Engineer: The target is a bacterial tetratricopeptide repeat protein, with this sequence: MISNIHNIYLRGERAYKNNKFGEAKKHLMSVVEHDTNHYASYLLLFEILNNSQSSQLQQVVKELKRINPAIVLEYKPVPKPKKISKEVNLVTISYIKLMLLQGKIIKAKRSLNTIINHGKTKKQILEAKKILKDLN

The starting binder is a nanobody, numbered sequentially along its chain: QVQLQESGGGLVQAGGSLRLSCAASGTRVSLYTMGWYRQAPGKEREFVATIEADGDTDYADSVKGRFTISRDNAKNTVYLQMNSLKPEDTAVYYCAVLKYYDDIEIYWGQGTQVTVSS

Here is the predicted structure of the unmutated complex.
Amino acid sequence: MISNIHNIYLRGERAYKNNKFGEAKKHLMSVVEHDTNHYASYLLLFEILNNSQSSQLQQVVKELKRINPAIVLEYKPVPKPKKISKEVNLVTISYIKLMLLQGKIIKAKRSLNTIINHGKTKKQILEAKKILKDLN
Amino acid sequence: QVQLQESGGGLVQAGGSLRLSCAASGTRVSLYTMGWYRQAPGKEREFVATIEADGDTDYADSVKGRFTISRDNAKNTVYLQMNSLKPEDTAVYYCAVLKYYDDIEIYWGQGTQVTVSS
């Protein structure tokens, strides 16, 4: 378990160095979910979140200061992030078909990927995959 | 492995109140956006409320002013205080953790039934 955490950190660090910030964030968040004192992960998360206007930055700063009260952090003002939760709530196959009829192809593809990754039923996910395939 | 366990549902008269709880394991509620969603029979799951890592909240228009989402980080638990309940609030209520990366990953609880009688 602990050695596995270190390997997950290394994957996150590599992704960060390759500018794959979403992938890096996923690995680094997994580390701190399992090891609340993993200082190096919080440092990289700070760098990612500080540049990406994330609501998670405040909590990461809190953890860094808890572990190292003397830390000096340079950060930018963080504007309020986009509220994606409402978009997920409104995503349906019927809504996507309406978007396609209106010529909103980019928004439809984004909504299809949301269903594919987060849909509740196999039927919904399979239908979304079929529609996305037909669009490519 | 993320596990979310809802509790606090039940039968209540219109105008009454309920408090839902969502106990989390395998994740930290302080790090992510936590949400409540609901699904009535024959309808799609819909947004109710979210609380972001920084404490910012958002609500569906239909529940605004009546429902309050909150979080206890020490107990790793999220709450939904539901006041002035109406028959249209009858649904299975689901807790969710929303993990934002390149896209959204959502982890759902099992749900708790809320039934509001007239």
């Amino acid at each position: 378990m602990i050695s596995n955490i270190h390997n997950i950190y290394l994957r996150g660090e590599r992704a960060y160095k390759n500018n794959k910030f979403g992938e890096a964030k996923k690995h680094l968040m997994s580390v701190v979910e399992h090891d609340t004192n993993h200082y190096a992960s919080y440092l990289l998360l700070f760098e990612i979140l500080n540049n990406s206007q994330s609501s998670q930055l405040q909590q990461v700063v809190k953890e860094l200061k808890r572990i190292n009260p003397a830390i000096v952090l340079e950060y930018k003002p963080v504007p309020k992030p986009k509220k994606i939760s409402k978009e997920v709530n409104l995503v349906t196959i019927s809504y996507i078909k309406l978007m396609l009829l209106q010529g909103k192809i980019i928004k439809a593809k984004r909504s299809l990927n949301t269903i594919i990754n987060h849909g509740k039923t196999k039927k919904q996910i399979l239908e979304a995959k079929k529609i996305l395939k037909d669009l490519n | 492995q993320v596990q979310l366990q809802e509790s606090g549902g039940g039968l209540v008269q219109a105008g009454g109140s309920l408090r839902l709880s969502c106990a989390a394991s395998g994740t930290r509620v302080s790090l992510y956006t936590m949400g409540w969603y609901r699904q009535a029979p024959g309808k799609e799951r819909e947004f109710v409320a979210t609380i972001e890592a920084d404490g910012d909240t958002d609500y569906a228009d239909s529940v605004k002013g009546r429902f309050t989402i909150s979080r206890d980080n020490a107990k790793n638990t999220v709450y939904l205080q539901m006041n002035s309940l109406k028959p249209e609030d009858t649904a299975v209520y689901y807790c969710a953790v929303l993990k934002y990366y390149d896209d959204i990953e959502i982890y759902w609880g099992q749900g708790t039934q809320v039934t509001v009688s007239s």

Analyst: All structures and binding changes here are a computational model's predictions, not measurements.

Engineer: What does I104S do in the binder's CDR3?

Analyst: The design is predicted to bind much more weakly. Binder Ile104 rests against target Val88, and with serine no reliable binding arrangement emerges. A small polar side chain probably cannot replace that hydrophobic contact. The starting design remains the current lead.

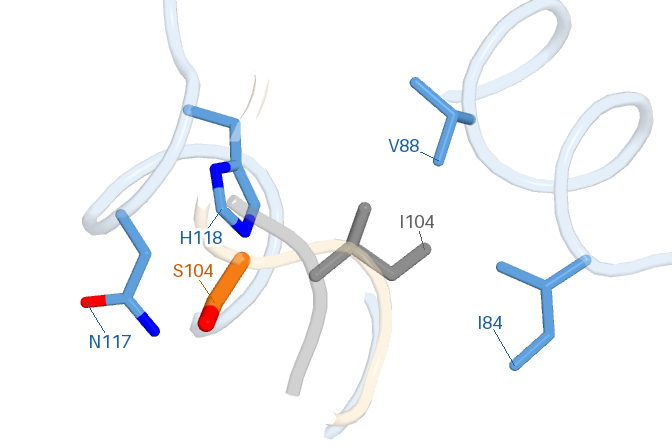
I104S on the earlier pose near target Val88, with the old side chain gray, the new one orange and target residues blue. Throughout, dashed lines are the polar contacts of just the one model drawn; the description keeps to bonds found in a majority of the models.

Engineer: What about T27K/D56Q, in CDR1 and CDR2?

Analyst: The modelled interface deteriorates sharply, leaving no dependable pose. In the current lead, Thr27 hydrogen-bonds to target Glu33, and Asp56 forms a salt bridge with target Lys80. Glutamine lacks the charge for that bridge, but either substitution could be responsible.

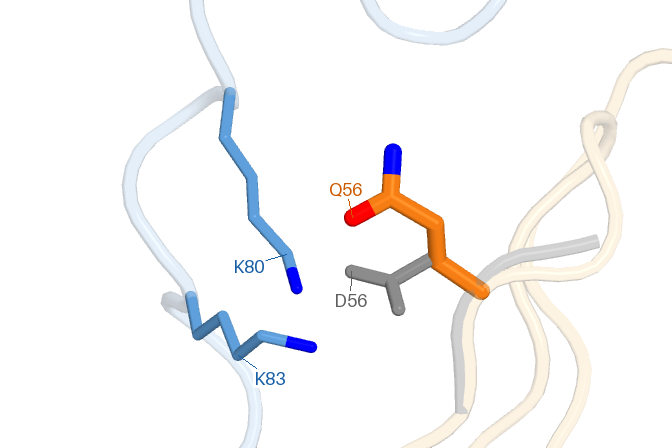
D56Q on the earlier pose, with target Lys80 and Lys83.

Engineer: And G26N/L31F in CDR1, with Y100E in CDR3?

Analyst: This design is predicted to bind more tightly and becomes the current lead. Binder Leu31 lay against target Met29; the larger Phe31 also reaches target Val32, Tyr42, Gln59 and Glu63, keeping the backbone hydrogen bond to Gln56. Binder Asn26, like the glycine, only grazes target Glu33, and binder Glu100 retains the backbone bond to target Lys25.

The pose shifts, and binder Arg28 loses its bond to the target's Val32 backbone. The ring's wider packing is a plausible cause of the gain, though this design cannot separate the substitutions.

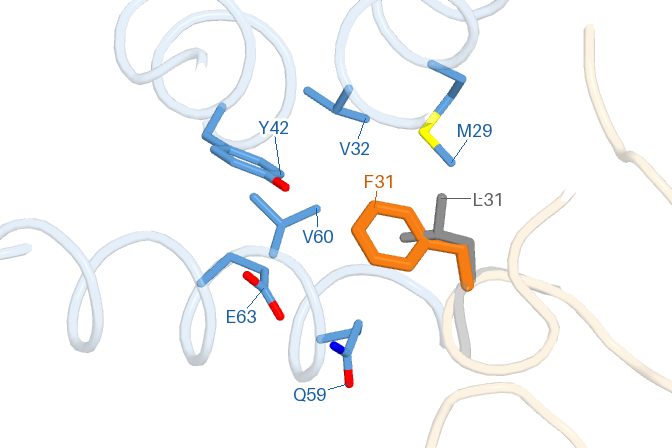
L31F with the old binder laid onto the new pose, among target Met29, Val32, Tyr42, Gln59 and Glu63.

Engineer: How does S30R/D58Y fare, in CDR1 and CDR2?

Analyst: The modelled interface improves, making this the current lead. Binder Arg30 keeps serine's contact with target Gln59 and adds a salt bridge to Glu63, despite the target's positive Arg66 nearby. Binder position 58 trades a salt bridge with target Lys104 for tyrosine packing against it. Elsewhere, binder Arg28 bonds to the target's Glu33 backbone, binder Thr50 meets target Gln102, and the Leu98 residues of both chains touch. Either substitution could contribute.

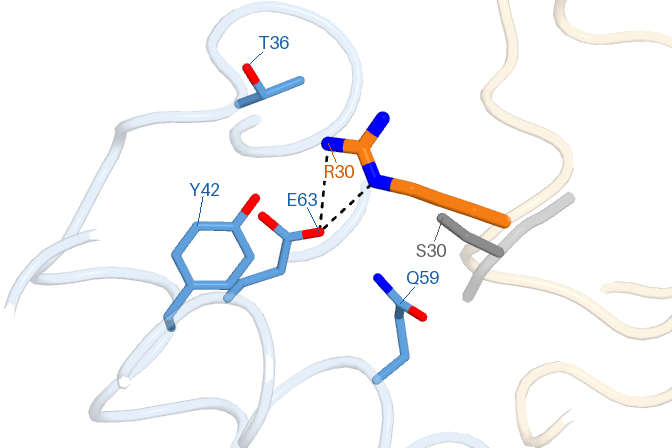
S30R beside target Thr36, Tyr42, Gln59 and Glu63.

Engineer: What happens with F31L/D103P, in CDR1 and CDR3?

Analyst: Predicted binding is weaker, so the current lead stays. Binder Leu31 no longer reaches target Tyr42, Gln59 or Glu63, and binder Pro103 gives up aspartate's salt bridge to target Lys97. Binder Glu100 and Asp102 gain hydrogen bonds to target Ser54 and Ser94 respectively, but these apparently do not offset the losses.

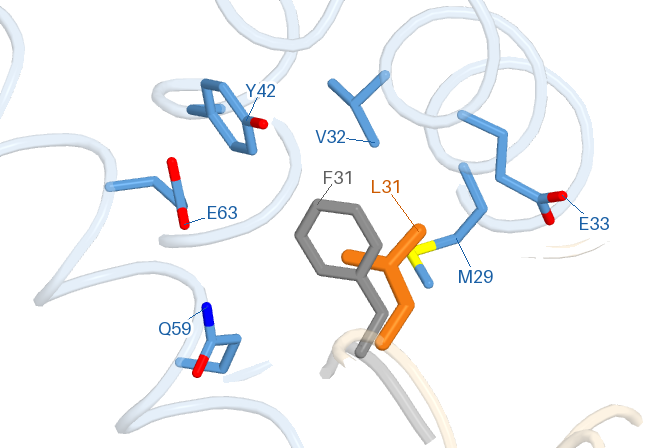
F31L among target Met29, Val32, Glu33, Tyr42, Gln59 and Glu63.

Engineer: And T50D/E100D, in CDR2 and CDR3?

Analyst: The design is expected to bind far more weakly, with no trustworthy pose. The current lead's Thr50 touches target Gln102, while its Glu100 hydrogen-bonds to target Lys25 and Ser94 and lies against Leu98. The shorter Asp100 may fall short of Ser94, or a new charge at 50 may be poorly accommodated.

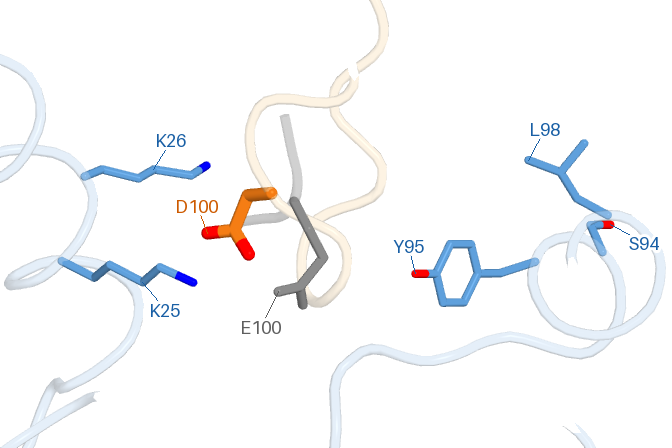
E100D near target Lys25, Lys26, Ser94, Tyr95 and Leu98.

Engineer: What does E105W do in CDR3?

Analyst: The modelled interface deteriorates severely, and the binder's placement becomes uncertain. Binder Glu105 forms a salt bridge with target Lys26. Tryptophan removes the charge and adds bulk, which suggests an acid suits this spot.

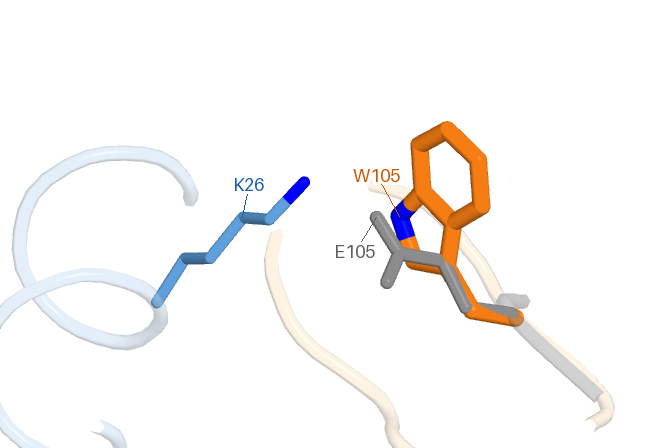
E105W on the earlier pose, beside target Lys26.

Engineer: How about R30S/Y32R, both in CDR1?

Analyst: Much weaker binding is predicted, without a credible pose. Serine cannot make binder Arg30's bridge to target Glu63. Arginine removes binder Tyr32's ring, which lies against target Met29 and Glu33 while the residue hydrogen-bonds to the latter. Either loss might matter.

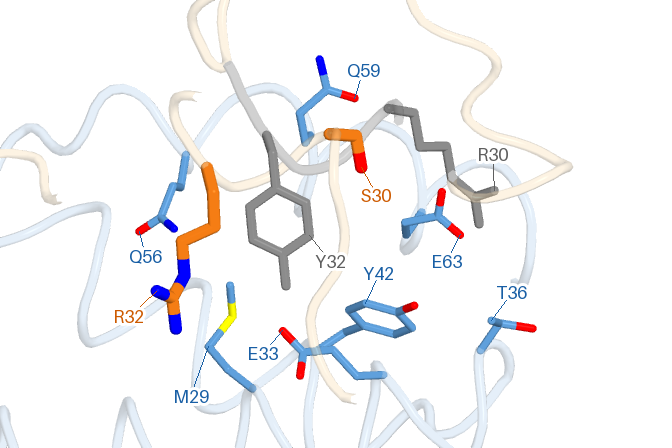
R30S/Y32R near target Met29, Glu33, Tyr42, Gln59 and Glu63.

Engineer: What about F31L alone?

Analyst: It is predicted to bind far more weakly. Binder Leu31 keeps target Met29, Val32, Gln56 and Gln59 but loses Glu33, Tyr42 and Glu63. Binder Arg28 and Tyr101 also lose contacts. This isolates the value of phenylalanine, whose broad ring seems to span these target helices better. The contacts do not clearly explain why the drop was smaller alongside D103P.

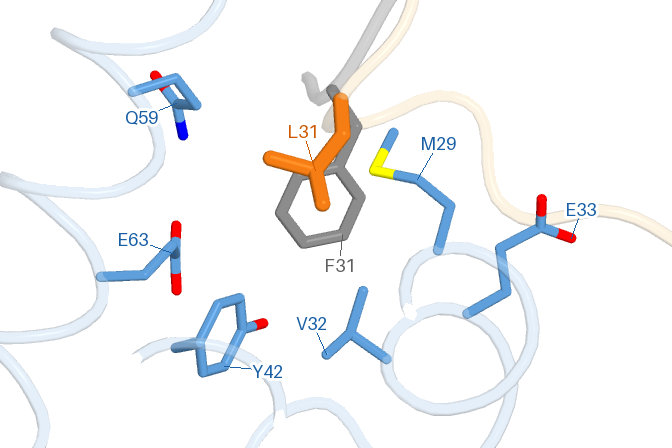
F31L beside target Met29, Val32, Glu33, Tyr42, Gln59 and Glu63.

Engineer: And D54H in CDR2?

Analyst: Predicted binding is essentially unchanged, and the current lead is kept. Binder Asp54 touches target Ser55 and Gln58; histidine keeps only Gln58, while neighbouring contacts reshuffle. The aspartate has no salt bridge to lose, which may explain the tolerance.

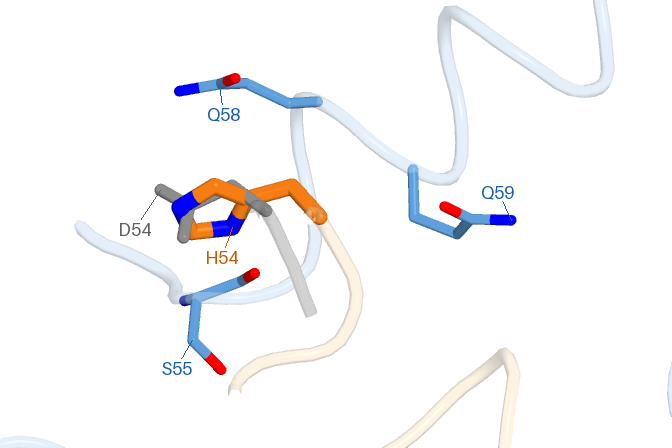
D54H with target Ser55, Gln58 and Gln59.

Engineer: What comes of Y58S, also in CDR2?

Analyst: The modelled interface improves, and this becomes the current lead. Binder Tyr58 leaned on target Lys104, whereas serine only brushes it and Gln102. Binder Glu52 gains a hydrogen bond to target Ser55. Removing bulk may let the loop settle better.

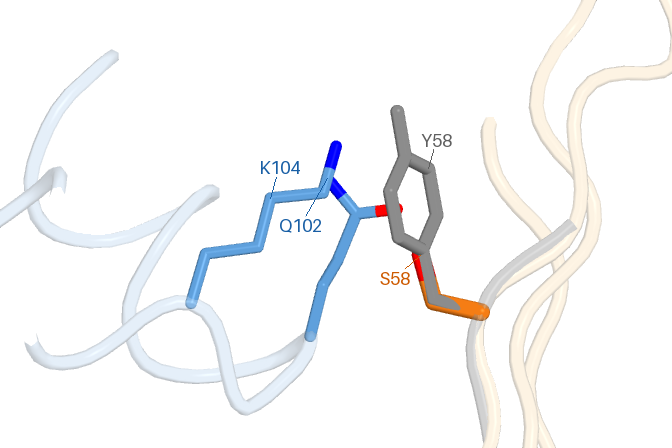
Y58S near target Gln102 and Lys104.

Engineer: And T27K in CDR1, with Y101W/D103T in CDR3?

Analyst: This design is predicted to bind much more weakly, and no convincing pose appears. The substitutions put at risk binder Thr27's bond to target Glu33, binder Tyr101's fit against target Lys25, Lys26 and Met29, and binder Asp103's bridge to target Lys97. Their effects cannot be separated.

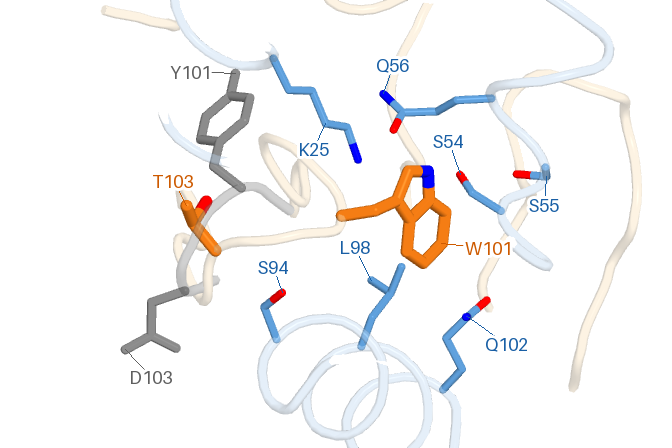
Y101W/D103T on the earlier pose, with target residues including Lys25, Ser94 and Leu98.

Engineer: What does I104L do in CDR3?

Analyst: The modelled interface is about as good as before, so the current lead stands. Since the pose shifted, binder Ile104 sits against target Leu98 and Leu101. Leucine keeps these and adds Lys97, while binder Tyr37 gains packing on target Leu101. Similar size and hydrophobicity appear sufficient here.

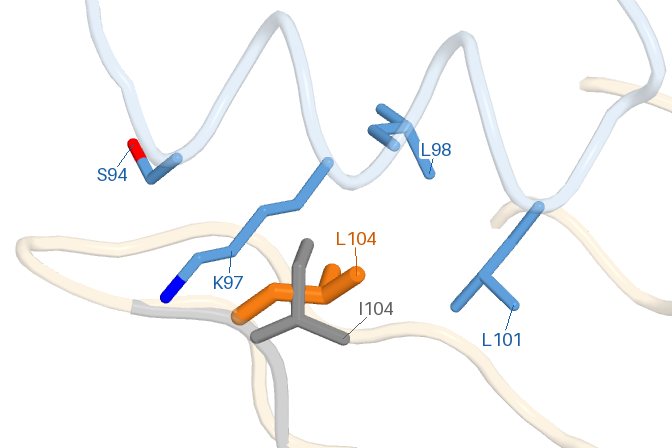
I104L among target Ser94, Lys97, Leu98 and Leu101.

Engineer: How about Y32W in CDR1, with L98H/D102Q in CDR3?

Analyst: The modelled interface deteriorates, and the design is dropped. Binder Trp32 preserves tyrosine's contacts, but the more polar His98 keeps target Leu98 and loses target Leu101. At binder position 102, glutamine loses aspartate's hydrogen bond to the target's Gly22 backbone. Binder Thr33, Tyr37 and Phe47 also lose contacts around target residues 101 to 103. The CDR3 substitutions look likelier culprits, though neither is isolated.

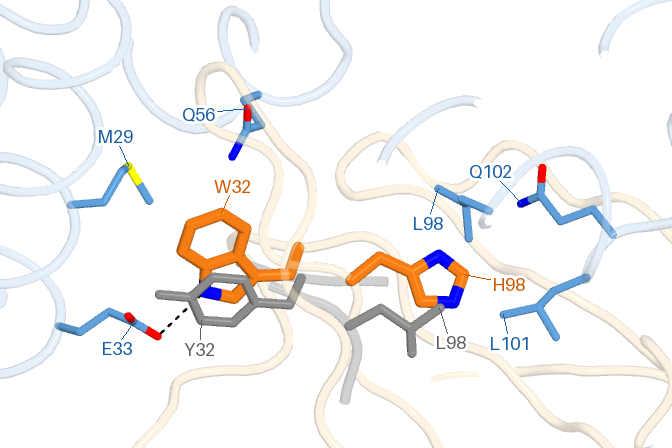
Y32W/L98H with target Met29, Glu33, Leu98, Leu101 and Gln102.

Engineer: And R30W in CDR1?

Analyst: Predicted binding becomes far weaker. Binder Trp30 still touches target Gln59 but cannot form arginine's salt bridge with target Glu63, and binder Phe31 slips off target Glu33. Charge pairing seems more useful here than bulk.

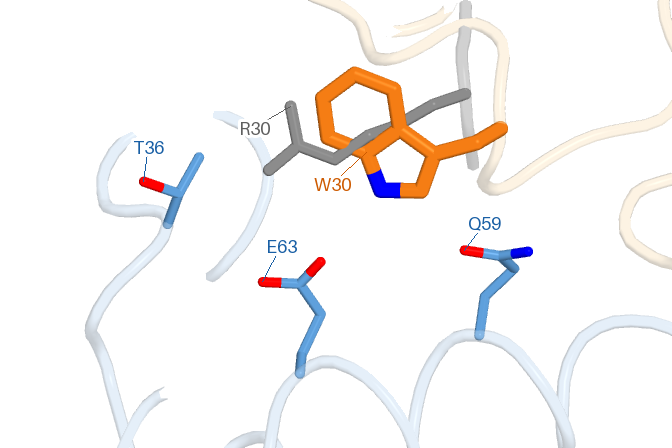
R30W beside target Thr36, Gln59 and Glu63.

Engineer: What about Y32R/Y101R, in CDR1 and CDR3?

Analyst: The modelled interface deteriorates greatly, with no reliable pose. Both binder tyrosines rest on target Met29, so both rings are lost from that surface. Binder Arg101 would also bring positive charge near target Lys25 and Lys26, possibly causing repulsion.

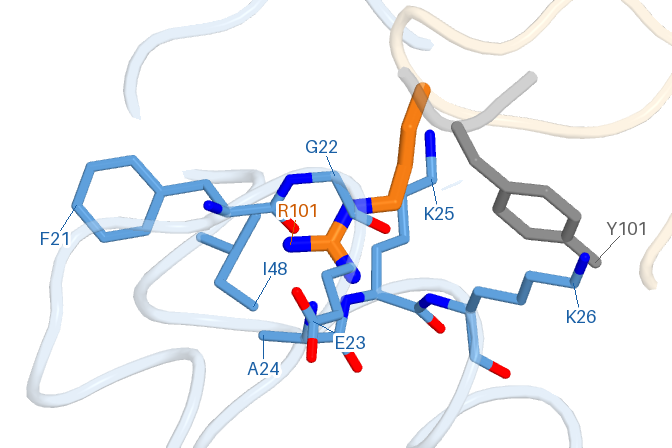
Y101R on the earlier pose, with target residues including Gly22, Lys25 and Lys26.

Engineer: And D54E/S58F in CDR2, with Y101Q in CDR3?

Analyst: The design is expected to bind much more weakly, and its placement is unresolved. Binder Glu54 lengthens a side chain next to target Ser55 and Gln58, binder Phe58 restores bulk near target Lys104, and binder Gln101 removes the ring against target Lys25, Lys26 and Met29. No single cause can be assigned.

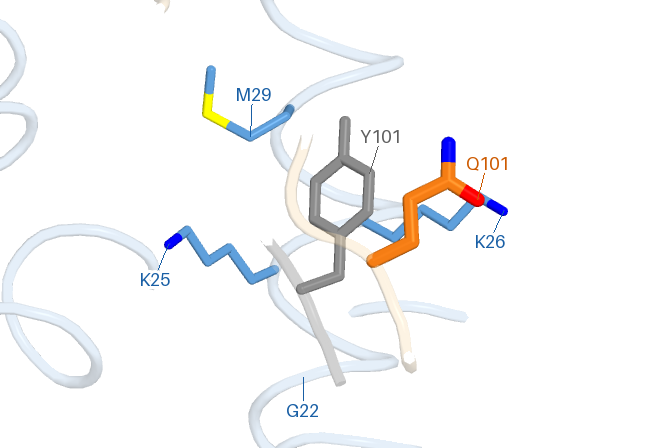
Y101Q on the earlier pose, near target Gly22, Lys25, Lys26 and Met29.

Engineer: Which design is best overall?

Analyst: The one carrying G26N/S30R/L31F/D58S/Y100E. It is predicted to bind much more tightly than the start, with moderate confidence in the modelled interface. Its sequence is: QVQLQESGGGLVQAGGSLRLSCAASNTRVRFYTMGWYRQAPGKEREFVATIEADGDTSYADSVKGRFTISRDNAKNTVYLQMNSLKPEDTAVYYCAVLKEYDDIEIYWGQGTQVTVSS

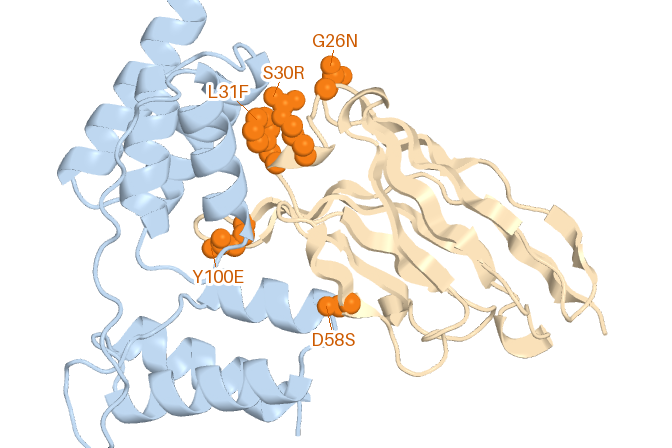
The final complex, with the target pale blue, the binder pale orange and side chains that differ from the start as orange spheres.

Engineer: What does this target want from a binder?

Analyst: The predictions favor phenylalanine at binder position 31, spanning target Met29, Val32 and Tyr42, and arginine at 30, paired with target Glu63. They also favor an acid at 105 facing target Lys26, isoleucine or leucine at 104 against target Leu98 and Leu101, and a small residue such as serine at 58. Position 54 accepts aspartate or histidine.

Evidence from combined substitutions is less certain. It supports keeping the binder's aromatic rings at 32 and 101 on target Met29, Thr27 on target Glu33, Leu98 against the target's leucines, Glu100 near target Lys25 and Ser94, and Asp103 paired with target Lys97.

The predictions argue against shrinking the binder's ring at 31, replacing the charges at 30 or 105 with aromatic bulk, crowding 58, or making 104 small and polar.